The site on this target, a tail terminator from Pseudomonadota, mixes oily and charged surface. Its strands present the hydrophobic L48, L122 and V134 close to the charged R118, D120 and D123, and a neighbouring stretch of helix and loop runs from Y29 to F38. A binder has to cover the nonpolar side chains while leaving the charges with water or a polar partner.

Target sequence: MSQPFDPQVVIDRLKPLQALQSVEGAAEYAAVTNLKDFRVPCAYVLLLQERTDDALARPAGRQRAIVTFGVVVAARNYGDQRGERTLEELRPLLGSVRARLMGWMPEVQGSRPVQWTRGDVLDYNHSTLLWADVYQTQHFIGGNPV

Starting design, a 90-residue minibinder: QSLTFASRLMLALEFLALPPGDQLEFAAEVLGESSSELASAFFVADGDDGDFVGHLRDRDGRVSTRRLSAEEFERRFEEAKERRRERERQ

Co-folded model of the target and the binder:
């Protein structure tokens, strides 16, 4: 109804991907203390921001919340010259996650198709690489119950 | 005085999630540069050292890097966000 977007719906959407050993949330992500301790390959789903767009700042009851969430994929870094083996394994993982999310309409009131906005390497060392993809969707809050 | 590993990664992710136009503006503010002199800027965490490495391209096409501790990056980023909120009240 007026609750923040629940990233569990994204976690549940990704769990069927057999290429990922696990799909986790913010608590599990926050508990990792070293890059080598990430489970690989796995994904972490994090709610990053909710905001309203400029056109809806009024007392109309219902309001659109633009949702930004991240999916951090942890993969093995093989340390190979030019990263060929690392890329061979990482690219299909990212592709699978993107294919499950892009165009999908989360089962929340007033959702829109999930849109990929950007992605880049987030962090790495000799054993582990983290890639973050950023997505947007929406839901409605306020007004009538959802 | 050091950030936790998880907090450092959340900072990197928060920065990555900025809209593209905001990303350049915030990067310039974090680095103490004028955004009018930069064509692009982004930061990546250095997993072994816990620093942030900024990769810059100026409008003449020159590339450079800048390194900040995670704590310094956080401080400057929070200050930039607060200045942004103040401008939006205008």

The binder lays its first helix across the site and pairs its first strand with the target backbone at L122. All structures and binding outcomes here are computed, and none has been checked by experiment.

With F5Y and A12Y, both in the binder's first helix, predicted affinity falls. F5 had rested on target V32 through L35 and F38, and A12 on target L122. The variant cannot be placed reliably, so crowding by the much larger ring at position 12 is only a possibility.

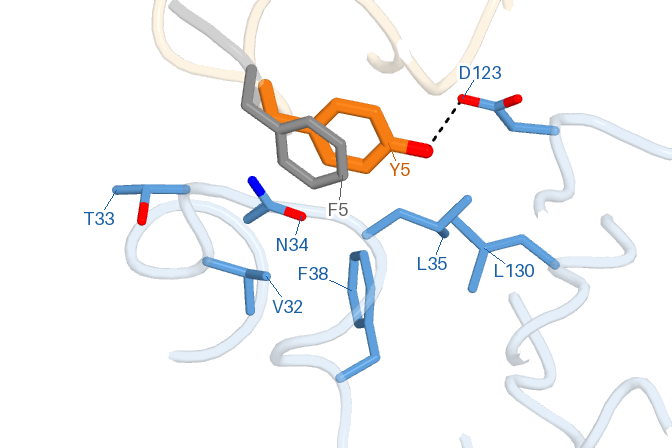
F5Y beside target V32, F38 and D123, with the old side chain gray, the new one orange and target residues blue. These views use one predicted model apiece and draw its polar contacts as dashes; the discussion ignores those that don't recur across predictions.

The variant with F5Y and V44T shows a predicted gain and becomes the best design so far. Y5 gives up target F38 but hydrogen bonds to target D123, while the binder's R8 loses its salt bridge to that aspartate. In the first strand, T44 sits against target V121, L122 and D123, where valine made little contact. Either replacement could be responsible, but tyrosine is evidently tolerated at position 5, which casts suspicion on A12Y in the previous step.

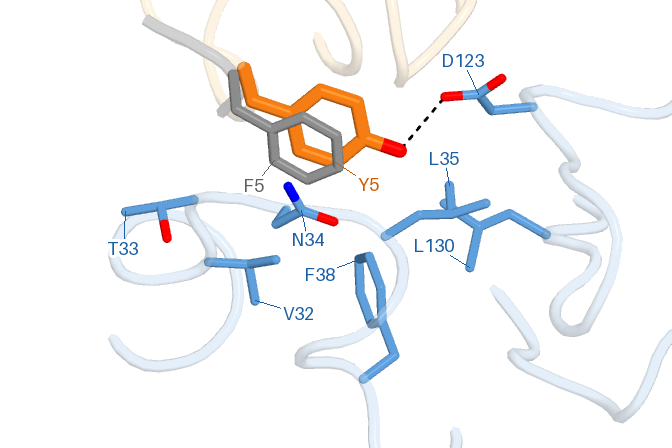
F5Y with target V32 through L35, F38 and D123.

Here L9V and A45S lower predicted binding. L9, in the first helix, had nestled among target Y29, F38 and L130, and A45 had made the backbone pairing with target L122. No dependable pose emerges, though valine may be too short for that hydrophobic cluster.

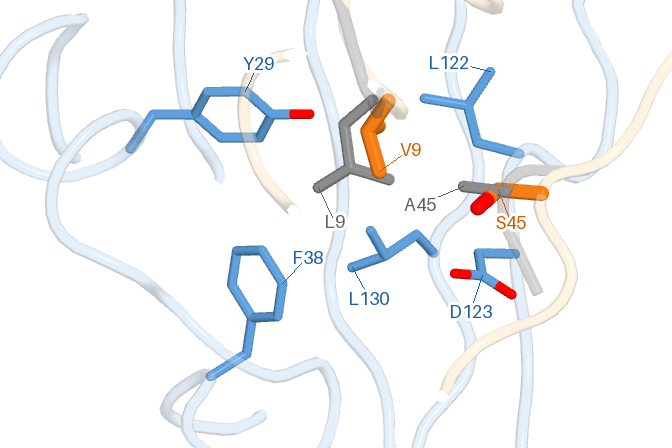
L9V and A45S with target Y29, F38, L122 and L130.

With L9F and P20D, predicted affinity falls sharply, and the model finds no convincing complex. P20, in the second helix, had no lasting contact with the target. A rigid ring may fit poorly in leucine's place, although losing the proline could also affect the binder's fold.

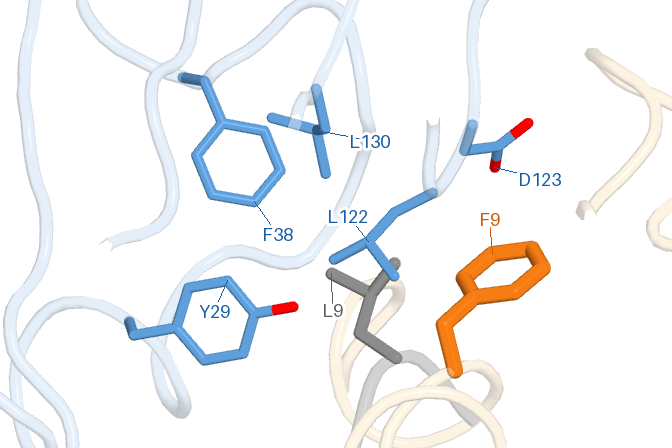
L9F near target Y29, F38 and L130.

Pairing L13V with T44R brings a predicted loss. In the first helix, V13 keeps leucine's contact with target L48 and adds L122. R44 holds on to target L122 but trades V121 and D123 for Y124, and the binder's Y5 slips off target V32. The long arginine may suit the strand edge less well than threonine, but the two effects cannot be separated.

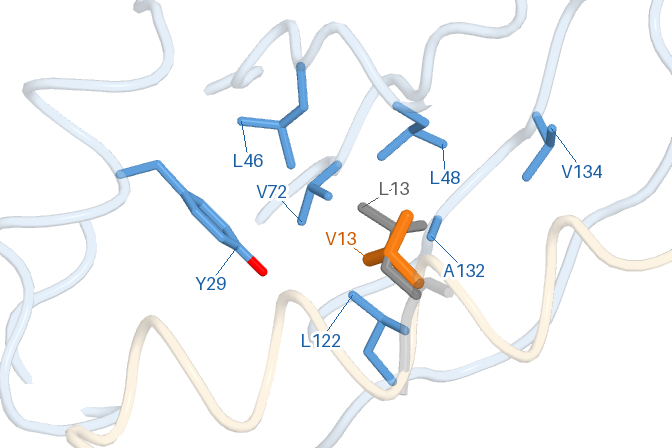
L13V among target L48, V72 and L122.

In this step D46Q keeps predicted binding about steady and is not carried forward. Both side chains at this loop position only graze target D123, which may be why removing the negative charge matters little. The binder's Y5 also loses its packing against D123, at no evident cost.

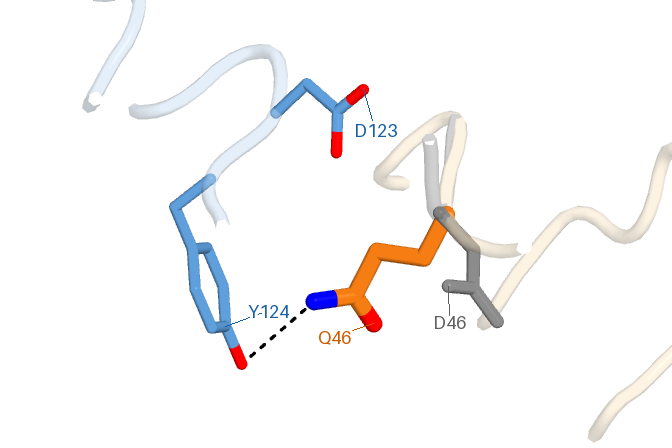
D46Q near target D123 and Y124.

With Y5G and F43H, modelled affinity drops steeply and no pose is trustworthy. Glycine removes the ring that covered target V32 through L35 and the hydroxyl that bonded to D123, and it tends to loosen helices. That seems the likelier cause, since F43 in the first strand only brushed target V121 and L122.

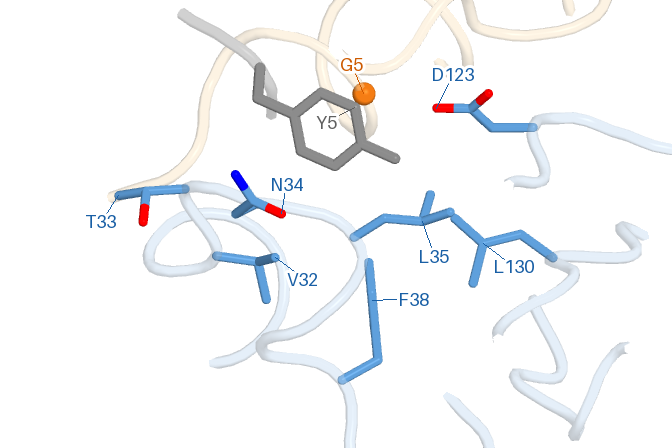
Y5G, laid onto the earlier design's pose, with target V32 through L35 and D123.

The combination of L13F and T44A gives a large predicted loss, with no reliable placement. Phenylalanine may be too bulky where L13 met target L48, and alanine offers less surface than T44 to target V121 through D123.

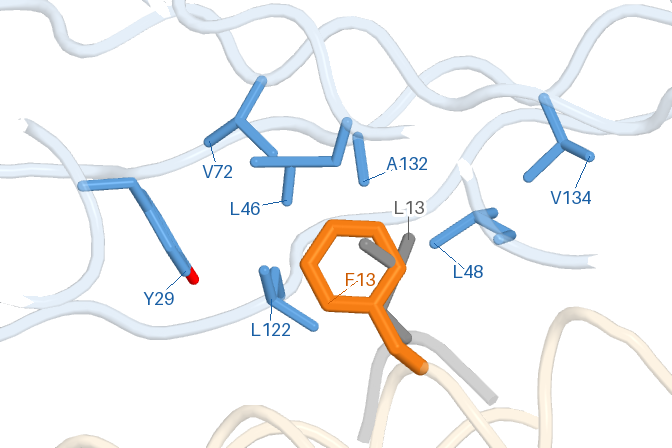
L13F with target L46, L48 and V72.

Here G47M alone lowers predicted binding. The backbone of G47, in the loop after the first strand, had hydrogen bonded to target D123. Methionine reaches target L35 but loses that bond, suggesting that the loop needs glycine's conformational freedom more than extra hydrophobic contact.

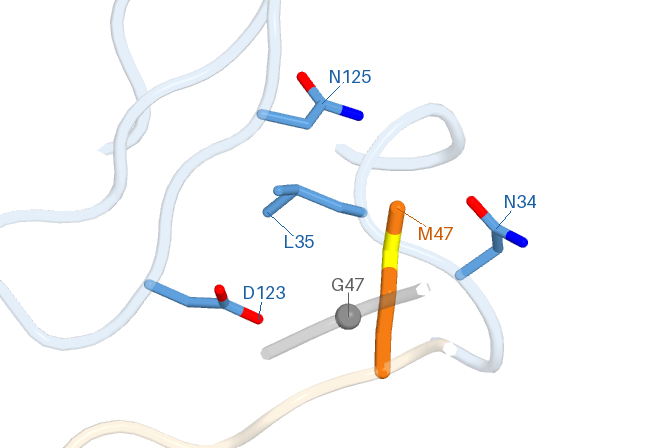
G47M near target L35 and D123.

With L9E and L16I, predicted affinity falls a long way, and the complex is too uncertain to read. L16, in the first helix, had spanned target R118 through D120, A132 and V134. Isoleucine is a mild change, whereas glutamate brings a charge to target Y29, F38 and L130, so it is the stronger suspect.

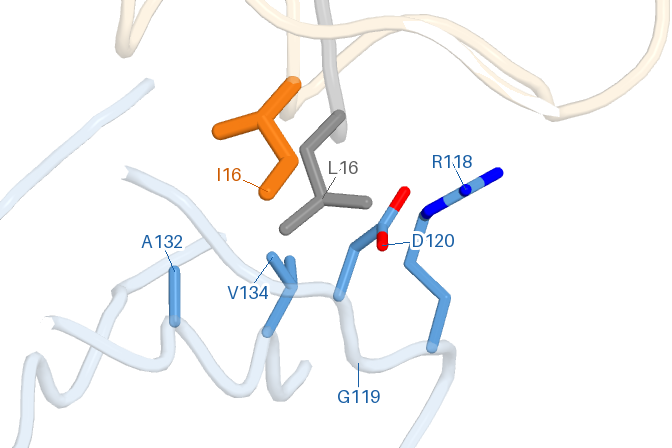
L16I beside target R118, D120 and V134.

The variant carrying A12L and L16I shows a predicted gain and is the new best design so far. L12 presses on target L122, which alanine had hardly reached. I16 keeps target R118, D120 and V134 but leaves G119 and A132, and the binder's F42 comes away from D120. Better burial of L122 is a plausible explanation, though neither replacement is tested alone. That isoleucine is tolerated points again to L9E in the previous step.

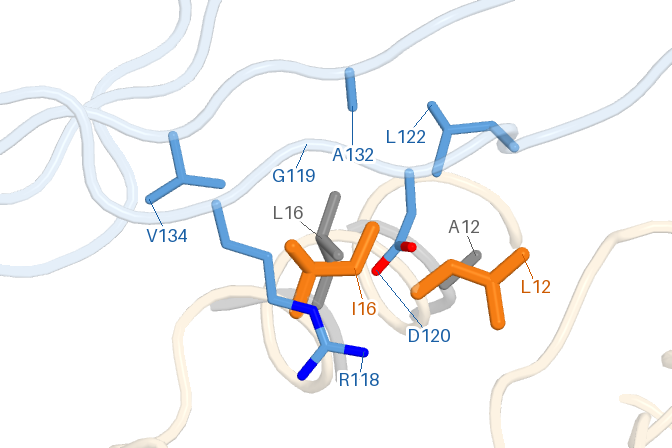
L16I and A12L with target R118, D120, L122 and V134.

Here Y5I and G47H lower predicted binding severely, leaving no credible pose. Both positions had hydrogen bonded to target D123. Isoleucine has no hydroxyl to offer, and histidine may disturb the loop as methionine seemed to.

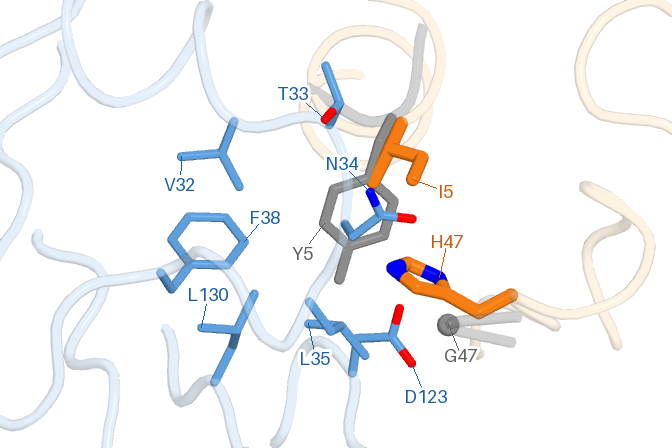
Y5I and G47H with target L35, F38 and D123.

With A45G and G47I, computed affinity falls heavily. G45 no longer pairs with the backbone of target L122, and I47 exchanges the bond to target D123 for contact with Y124 and N125. The binder's T44 leaves target V121 and L122, and its I16 leaves V134. The strand appears to peel away, consistent with glycine being a poor strand former and isoleucine restricting the loop.

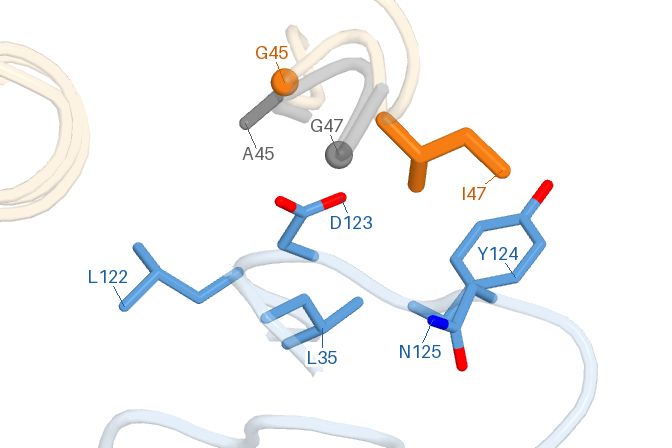
G47I and A45G along target L122 through N125.

Introducing A6E and L13D produces a large predicted loss and no dependable complex. A6, in the first helix, had sat against target Y29 and A30, and L13 against target L48, V72 and L122. Both replacements put a carboxylate on largely nonpolar surface, where shedding water is probably costly.

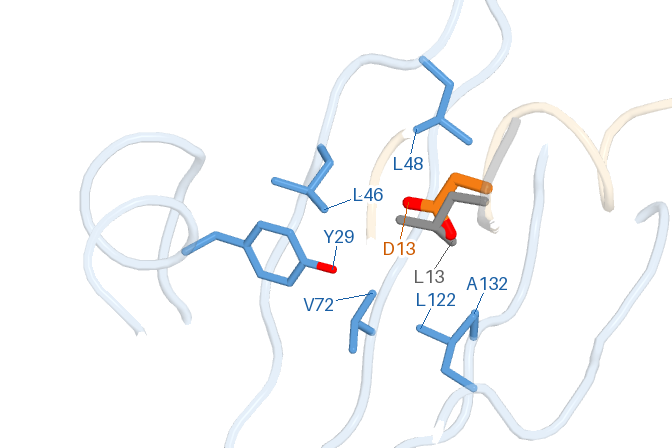
L13D, laid onto the earlier design's pose, with target L48, V72 and L122.

In this step Y5F and F42Y lower predicted binding. F5 keeps the same packing but cannot hydrogen bond to target D123, while position 42 in the first strand stays marginal. The binder's L9 shifts from target L130 toward L122 and D123, I16 loses target V134, and T44 loses target V121. This fits a useful role for the Y5 hydroxyl without isolating it.

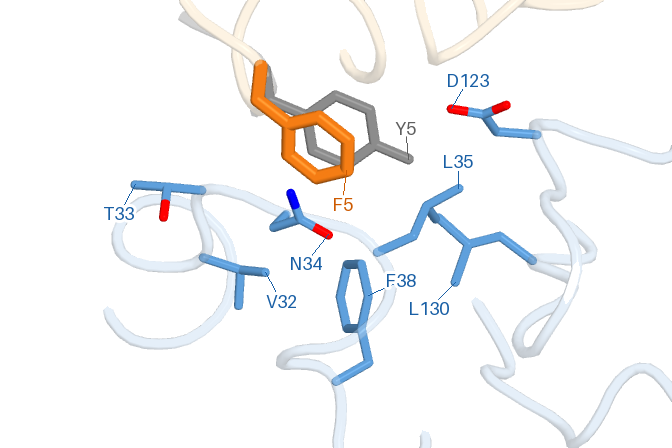
Y5F with target V32, F38 and D123.

With F42S, predicted affinity rises, and this becomes the best design so far. Phenylalanine only skimmed target R118, and serine only skims target D120, so the contacts do not explain the gain. A small polar group may simply suit this charged edge better.

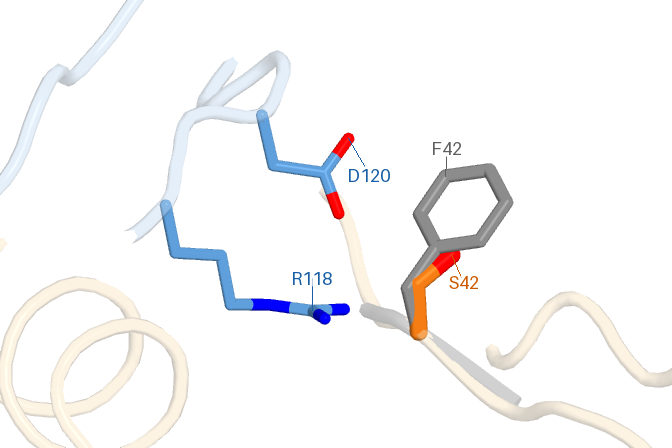
F42S near target R118 and D120.

The D46Y variant is predicted to bind about as well as the best design so far and is not kept. Tyrosine, like aspartate and glutamine, scarcely meets target D123, so this loop side chain seems to contribute little.

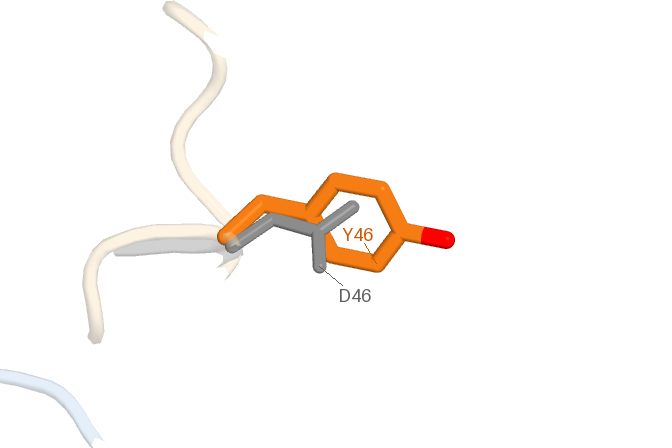
D46Y, with no target residue close enough to be drawn.

Here A6N and L9V lower predicted binding greatly. N6 loses alanine's close fit on target A30, and V9 leaves target F38 and L130, keeping only a faint touch on Y29. The binder's Y5 also withdraws from target V32 and N34, and A17 from V134. The helix seems poorly seated, and both variants containing L9V have fared worse, though each has a second replacement.

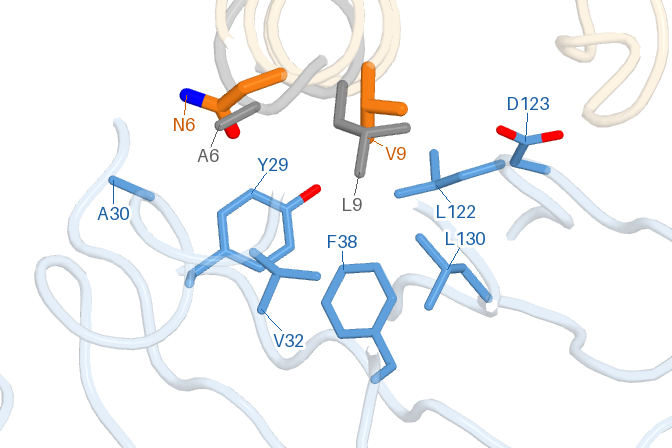
L9V and A6N with target Y29, A30, F38 and L130.

The best design overall carries F5Y, A12L, L16I, F42S and V44T. It is predicted to bind far better than the starting design, and its interface is modelled with confidence.

Final sequence: QSLTYASRLMLLLEFIALPPGDQLEFAAEVLGESSSELASASFTADGDDGDFVGHLRDRDGRVSTRRLSAEEFERRFEEAKERRRERERQ

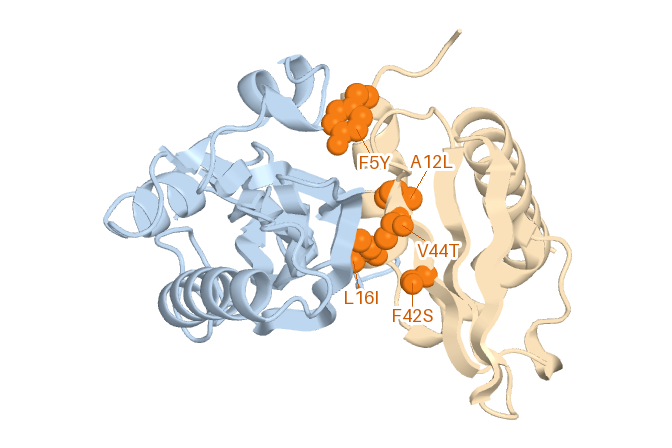
The final complex, with the target pale blue, the binder pale orange and side chains that differ from the start as orange spheres.

The predictions favor a binder helix with a closely fitted hydrophobic face. It has tyrosine at 5 to cover target V32 through L35 and F38 and bond to D123, and alanine at 6 against target A30. Leucines at 9, 12 and 13 meet the target's Y29/F38/L130 cluster, L122 and L48/V72 respectively, and isoleucine at 16 lies by target R118 and D120. Along the strand and loop, they favor threonine at 44, alanine at 45 for backbone pairing with target L122, and glycine at 47 for the bond to D123. Serine is preferred at 42, while 46 accepts varied side chains.

The predictions argue against charges on the helix's hydrophobic face, aromatic rings at 9, 12 or 13, shortening L9, and replacing A45 or G47. Most of these warnings rest on paired replacements, so the clearest evidence for individual positions is at 42, 46 and 47.